Engineer: The target is a DUF5675 domain-containing protein from Pseudomonadota: MIKLLLETKTIPGVATFGQLFVNGRHFAYSLELEWVNNAKNISCIPAGTYDLRWHSSPKFGMVLALYNLNLGVTLNGNSQRTYVYFHAGNTTADTTGCILLGKSWNPNLWGLDDSDTAIKEFYRLVDNNPGVTLEIKRL

The starting binder is: QKELLKGLNIEEKIKELREQVENLKEAAENGENQEEIFDEGGEIYRKIREFAKLAKDEEQEKEFKEIEKELNKVMFKVLIDFFKKQ

Here is the predicted structure of the unmutated complex.
Amino acid sequence: MIKLLLETKTIPGVATFGQLFVNGRHFAYSLELEWVNNAKNISCIPAGTYDLRWHSSPKFGMVLALYNLNLGVTLNGNSQRTYVYFHAGNTTADTTGCILLGKSWNPNLWGLDDSDTAIKEFYRLVDNNPGVTLEIKRL
Amino acid sequence: QKELLKGLNIEEKIKELREQVENLKEAAENGENQEEIFDEGGEIYRKIREFAKLAKDEEQEKEFKEIEKELNKVMFKVLIDFFKKQ
Repeated sequence: MIKLLLETKTIPGVATFGQLFVNGRHFAYSLELEWVNNAKNISCIPAGTYDLRWHSSPKFGMVLALYNLNLGVTLNGNSQRTYVYFHAGNTTADTTGCILLGKSWNPNLWGLDDSDTAIKEFYRLVDNNPGVTLEIKRL
Repeated sequence: QKELLKGLNIEEKIKELREQVENLKEAAENGENQEEIFDEGGEIYRKIREFAKLAKDEEQEKEFKEIEKELNKVMFKVLIDFFKKQ
């Protein structure tokens, strides 16, 4: 079973920046919103271990969604957070709490480069490794 | 209240922001507390956004963009160094 680790650091007033590791090897860069008390549509999700579930999103098509019932992150309507995905996007304007991936950080925009490529590579990785979980650390 | 805000000396704020970025750059180069650098950098970004709204002309807008570019260099290096220690 491969091990997925997302380690992040928040620059206050800017965003949450991360590195995604596969079995300890760097795989991709990430971008999320700041932590705002797990508030819907304005916060990143809590640290912890998440299941990754395929989901058909009207906006994005087939995406990987994060799931942990105990952390209140689910694919139905009664939890604190719902429908939180990995999907393509280059800046925080492209997310309301989902995790964006890229091939590199873009410091001029505090964003990501080549997000479409990074996301497709990540989706392929998980598709080839069913049942994998993701640990998110907020440093 | 609006008249007092219109009297705000934006050139003076630009000078203050440049000094704050230079001080932060020195702190980063000296290997000072990274958590404090992240927090102070965040406050400088907030000030840039607030004061840039009050820029009177393209020259002042350019000055805020230059300050932000310099801050980006500092903060990106600190972010990279932070992740190297992990």

How does it sit?

Analyst: Its third and fourth helices lie across the target's strands and loops. The binder's Y45, N72, M75 and F76 gather around target W110, while its F38, L79, F82 and F83 flank target K9, which forms a salt bridge with binder E35. Every structure and binding outcome here is computed, with none measured.

Engineer: Take L to Q at position 79 and F to W at position 83. Both old residues touch target K9 and W105, with L79 also reaching F17.

Analyst: Predicted affinity falls. Q79 meets target I11 and F17, and W83 lies against E7, T8, G18, Q19 and L139. Neither retains K9 or W105, which may be the cost.

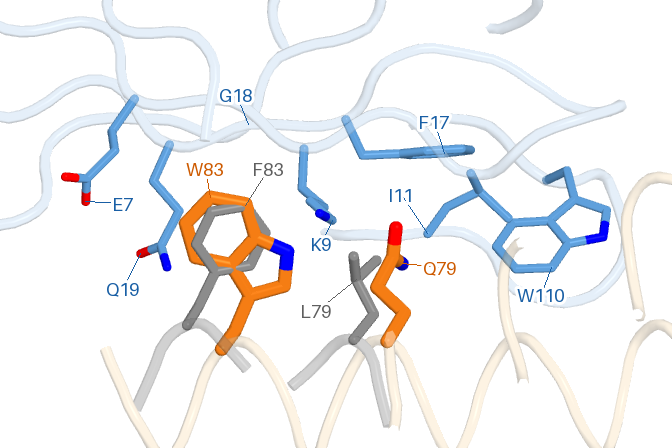
L to Q at position 79 and F to W at position 83 near target K9, F17 and Q19, with old side chains gray, new ones orange and target residues blue. The close-ups each come from a single predicted structure, whose polar contacts are dashed; a bond that most other predictions lack is treated as absent in the text.

Engineer: What about R to Y at position 49 with F to Y at position 83? R49 hydrogen-bonds to the target's G13 backbone, and F83 touches T8, K9, Q19 and W105.

Analyst: This mutant scores below the start. Y49 only grazes G13, while Y83 hydrogen-bonds to the target backbone at E7, K9 and F17. Those bonds may not repay stripping water from a hydroxyl and losing the arginine's bond.

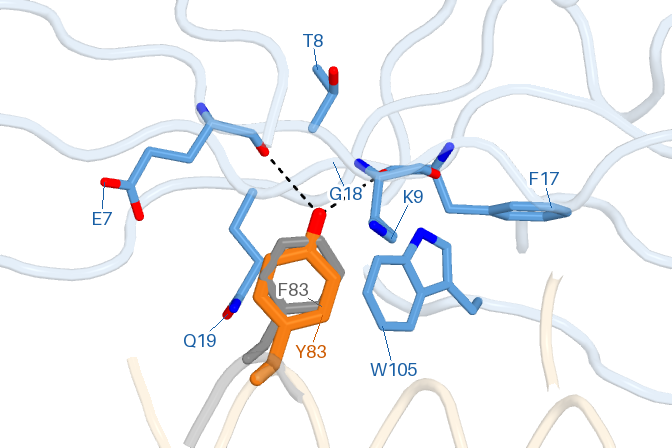
F to Y at position 83, near target E7, K9 and F17.

Engineer: And R to G at position 49 with F to L at position 76, whose ring touches target W105, P107 and W110?

Analyst: Predicted binding is reduced. G49 makes no lasting contact, and L76 misses W105. Leucine offers less surface and glycine tends to destabilize helices, so either could contribute.

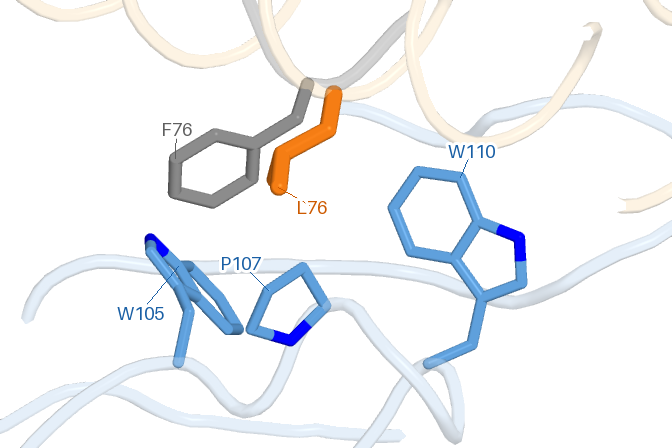
F to L at position 76, with target W105, P107 and W110.

Engineer: Consider E to N at position 68 and M to I at position 75. E68 has no stable contact, and M75 rests against target W110.

Analyst: Predicted affinity rises, and this mutant becomes the running best, carrying both swaps forward. N68 hydrogen-bonds to W110 while N72 loses its bond there, and I75 bridges target I11 and W110. Binder L71 also reaches W110. A snugger nonpolar enclosure is plausible, though the swaps' effects can't be separated.

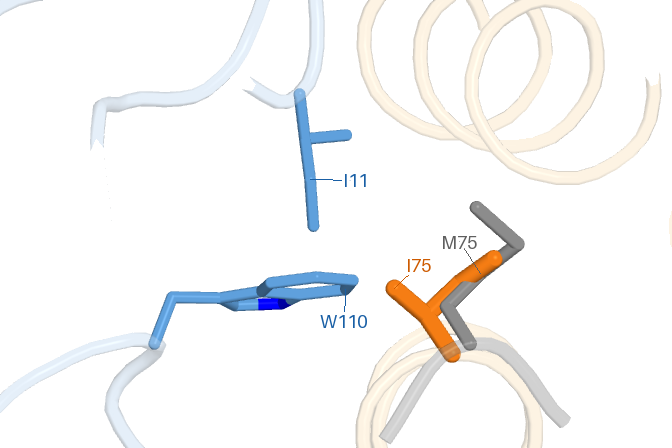
M to I at position 75, with target I11 and W110.

Engineer: On that design, how about D to A at position 39 and F to Q at position 83? D39 skims target P12, and F83 now touches T8, K9 and L139.

Analyst: It scores far below the running best. A39 still skims P12, while Q83 hydrogen-bonds to target Q19 and the E7 backbone. Polar bonds appear a poor substitute for the ring's packing.

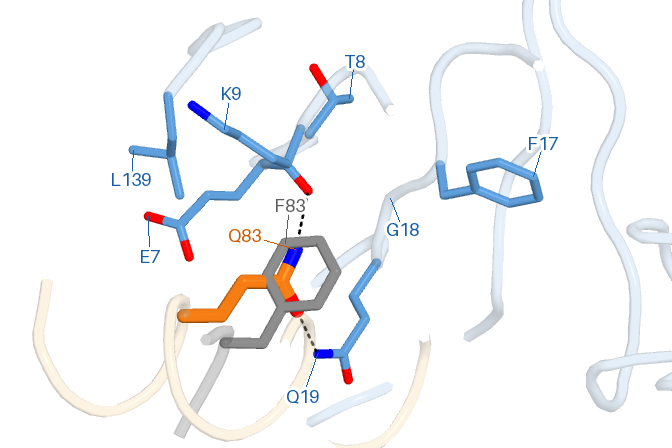
F to Q at position 83, near target E7, K9 and Q19.

Engineer: What of Y to A at position 45 and I to K at position 75? Y45 touches target V14 and W110, and I75 spans I11 and W110.

Analyst: Predicted affinity falls sharply. A45 loses hold of the target, K75 keeps only W110, and N68's bond goes. Removing a ring and adding a charge probably both disturb this nonpolar patch.

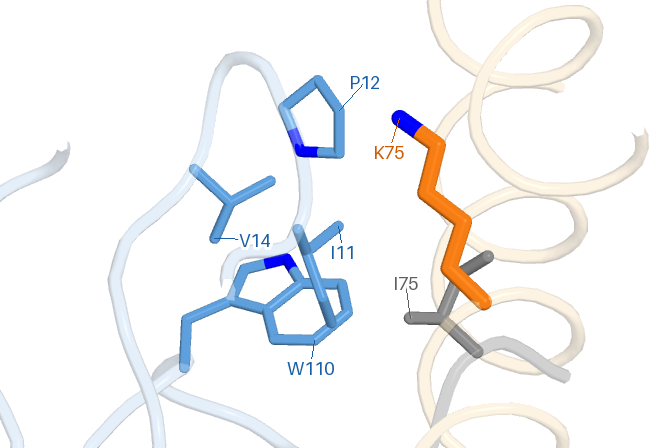
I to K at position 75, near target I11 and W110.

Engineer: Take E to D at position 35 and N to D at position 72. E35 pairs with target K9, while N72 bonds to the P107 backbone and touches W110.

Analyst: Predicted binding is essentially unchanged, so the running best stays. D35 keeps the salt bridge, and D72 hydrogen-bonds to W110 as N68 lets go. The exchanges may roughly cancel.

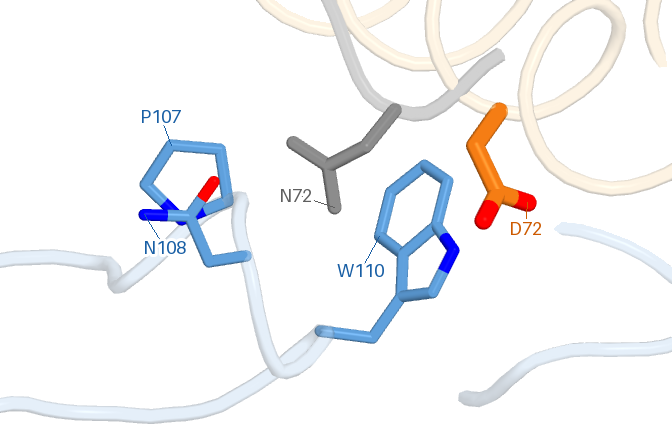
N to D at position 72, with target P107, N108 and W110.

Engineer: What about I to L at position 75 and F to W at position 76? I75 spans target I11 and W110, and F76 touches F17, W105, P107 and W110.

Analyst: The mutant scores about level with the running best. L75 loses I11, but W76 keeps the old ring's partners. Similar nonpolar chemistry seems to be tolerated.

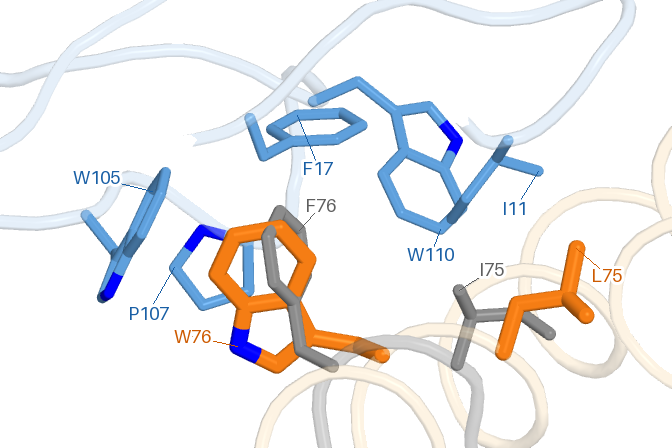
I to L at position 75 and F to W at position 76, near target I11, W105 and W110.

Engineer: And F to Q at position 38 with N to H at position 68? F38 lies against target K9 and I11, and N68 bonds to W110.

Analyst: This mutant is predicted to bind far more weakly. Q38 and H68 retain those partners, so the contacts don't explain it. Possibly an amide covers I11 and lysine's hydrocarbon stem less well than a ring.

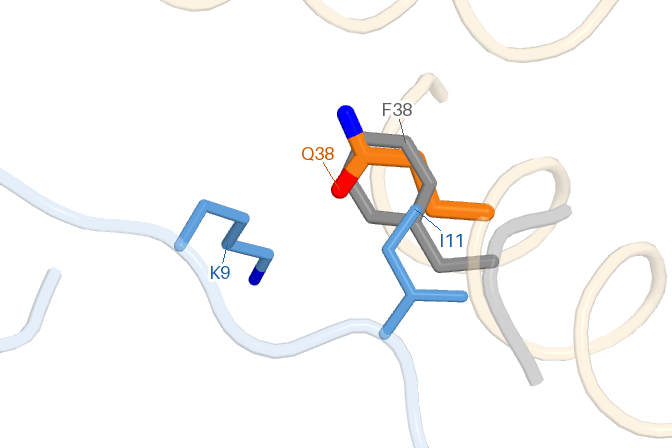
F to Q at position 38, with target K9 and I11.

Engineer: Consider I to R at position 75 and F to Y at position 76, the pair covering target I11, F17, W105, P107 and W110.

Analyst: Predicted binding is reduced. R75 keeps I11 and W110 and bonds to the P12 backbone, but Y76 loses F17 and W105, and binder Y45 leaves V14 and W110. The added polar groups may unsettle the cluster.

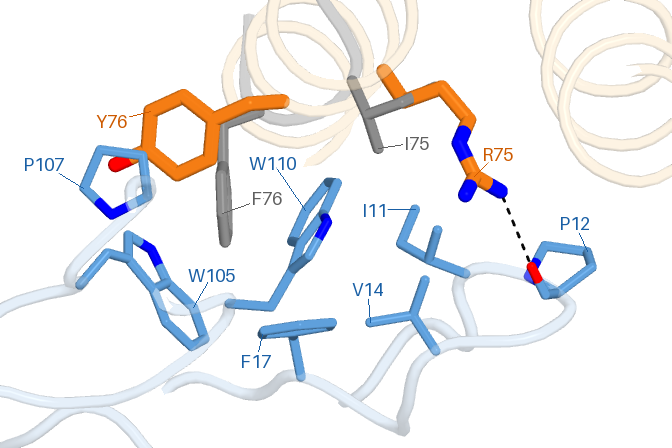
I to R at position 75 and F to Y at position 76, near target P12, F17 and W110.

Engineer: How about Y to V at position 45 and L to W at position 71? Both old residues touch target W110, and Y45 also meets V14.

Analyst: It scores below the running best. The new side chains keep those partners, and the bond to W110 passes from N68 to N72. The contacts give no clear cause, though valine offers less surface than tyrosine.

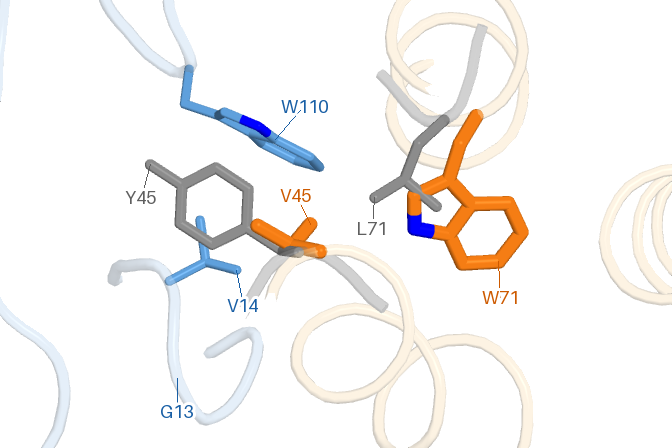
Y to V at position 45 and L to W at position 71, near target V14 and W110.

Engineer: Take I to F at position 75, between target I11 and W110, and F to T at position 83, against T8, K9 and L139.

Analyst: Predicted affinity falls steeply. F75 adds target F17, but T83 trades its packing for a hydrogen bond to Q19. As with glutamine, losing the ring is a likely cause, although F75 may also crowd its neighbors.

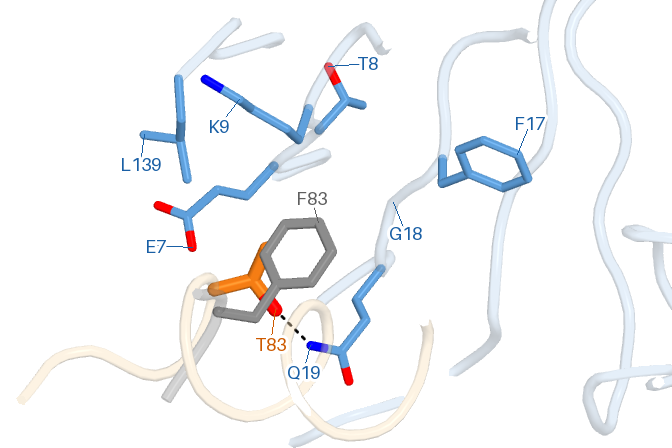
F to T at position 83, near target T8, K9 and Q19.

Engineer: What of F to Y at position 38 and G to D at position 42? F38 touches target K9 and I11, while G42 sits just off I11, P12 and V14.

Analyst: Predicted binding is greatly reduced. Y38 exchanges I11 for P12, D42 also presses against P12, and binder N68 and L71 lose W110. A charged side chain in glycine's narrow space may displace the helices.

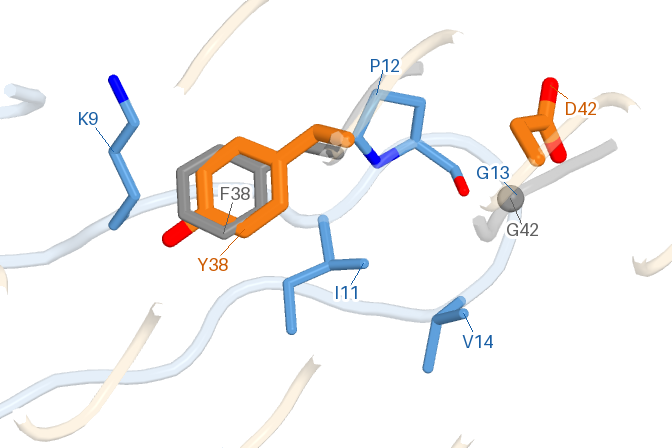
F to Y at position 38 and G to D at position 42, near target K9, I11 and P12.

Engineer: And E to Q at position 35 with N to R at position 72? E35 has the salt bridge to target K9, and N72 touches P107 and W110.

Analyst: It scores about the same as the running best. Q35 hydrogen-bonds to K9, and R72 stretches along the target loop, bonding to the backbone of P107 and N108. Either both positions are tolerant or a gain offsets a loss.

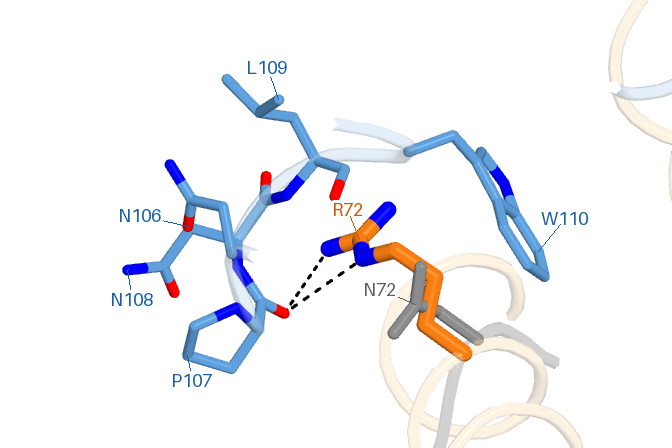
N to R at position 72, along the target loop from N106 to W110.

Engineer: Consider K to R at position 69 and Q to N at position 86. K69 brushes target N108, and Q86 rests against L139.

Analyst: Predicted binding is about unchanged, and neither swap is kept. R69 hydrogen-bonds to N108, while the shorter N86 only grazes target E7 and L139. These peripheral contacts may matter little or balance out.

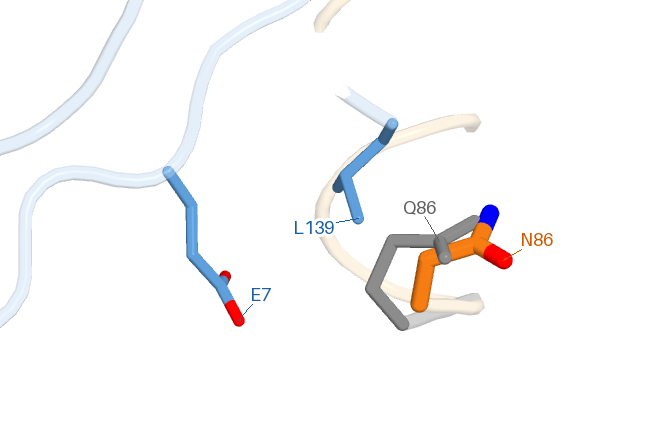
Q to N at position 86, with target E7 and L139.

Engineer: What about K to R at position 69, beside target N108, with I to D at position 80? I80 has no lasting contact in the running best.

Analyst: This mutant is predicted to bind more tightly and becomes the running best. R69 lies against N108, and D80 hydrogen-bonds to target W105, whose indole NH suits a carboxylate. R69 brings no net gain alongside N86, which hints at D80, but neither swap appears alone.

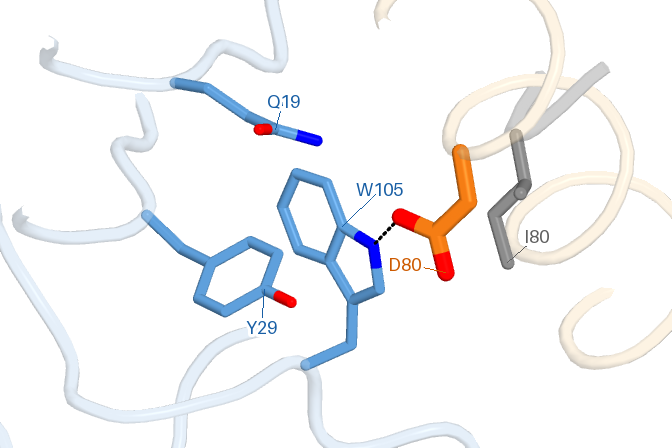
I to D at position 80, with target Q19, Y29 and W105.

Engineer: Which design is best overall?

Analyst: That one, which scores far above the start and has a confidently modelled interface. It carries N68, R69, I75 and D80: QKELLKGLNIEEKIKELREQVENLKEAAENGENQEEIFDEGGEIYRKIREFAKLAKDEEQEKEFKEINRELNKVIFKVLDDFFKKQ

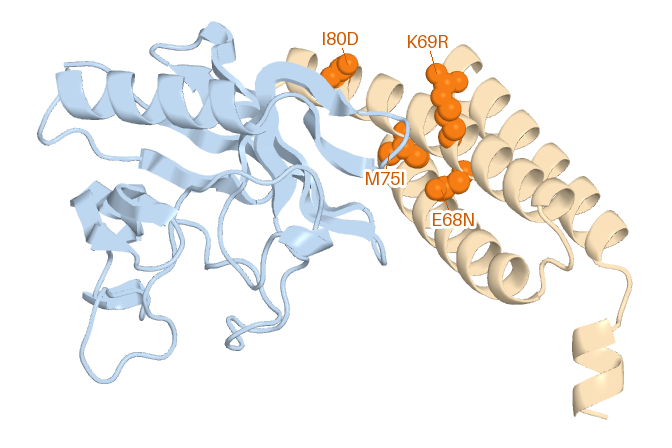
The final complex, with the target pale blue, the binder pale orange and side chains that differ from the start as orange spheres.

Engineer: So what does this target want from a binder?

Analyst: The predictions favor nonpolar cover around target I11, F17 and W110: the binder's Y45, leucine at 71 and 79, isoleucine or leucine at 75, and phenylalanine or tryptophan at 76. Around target K9, they favor phenylalanine at binder positions 38 and 83, with an acid or amide at 35. Polar partners suit the rim, with binder N68 bonding to W110 and D80 to W105, while position 72 appears flexible.

They disfavor positive charge at 75, smaller side chains at 45, aspartate in place of G42, and polar replacements at 38, 79 or 83, even those that add hydrogen bonds. Because the swaps come in pairs, each preference remains an inference.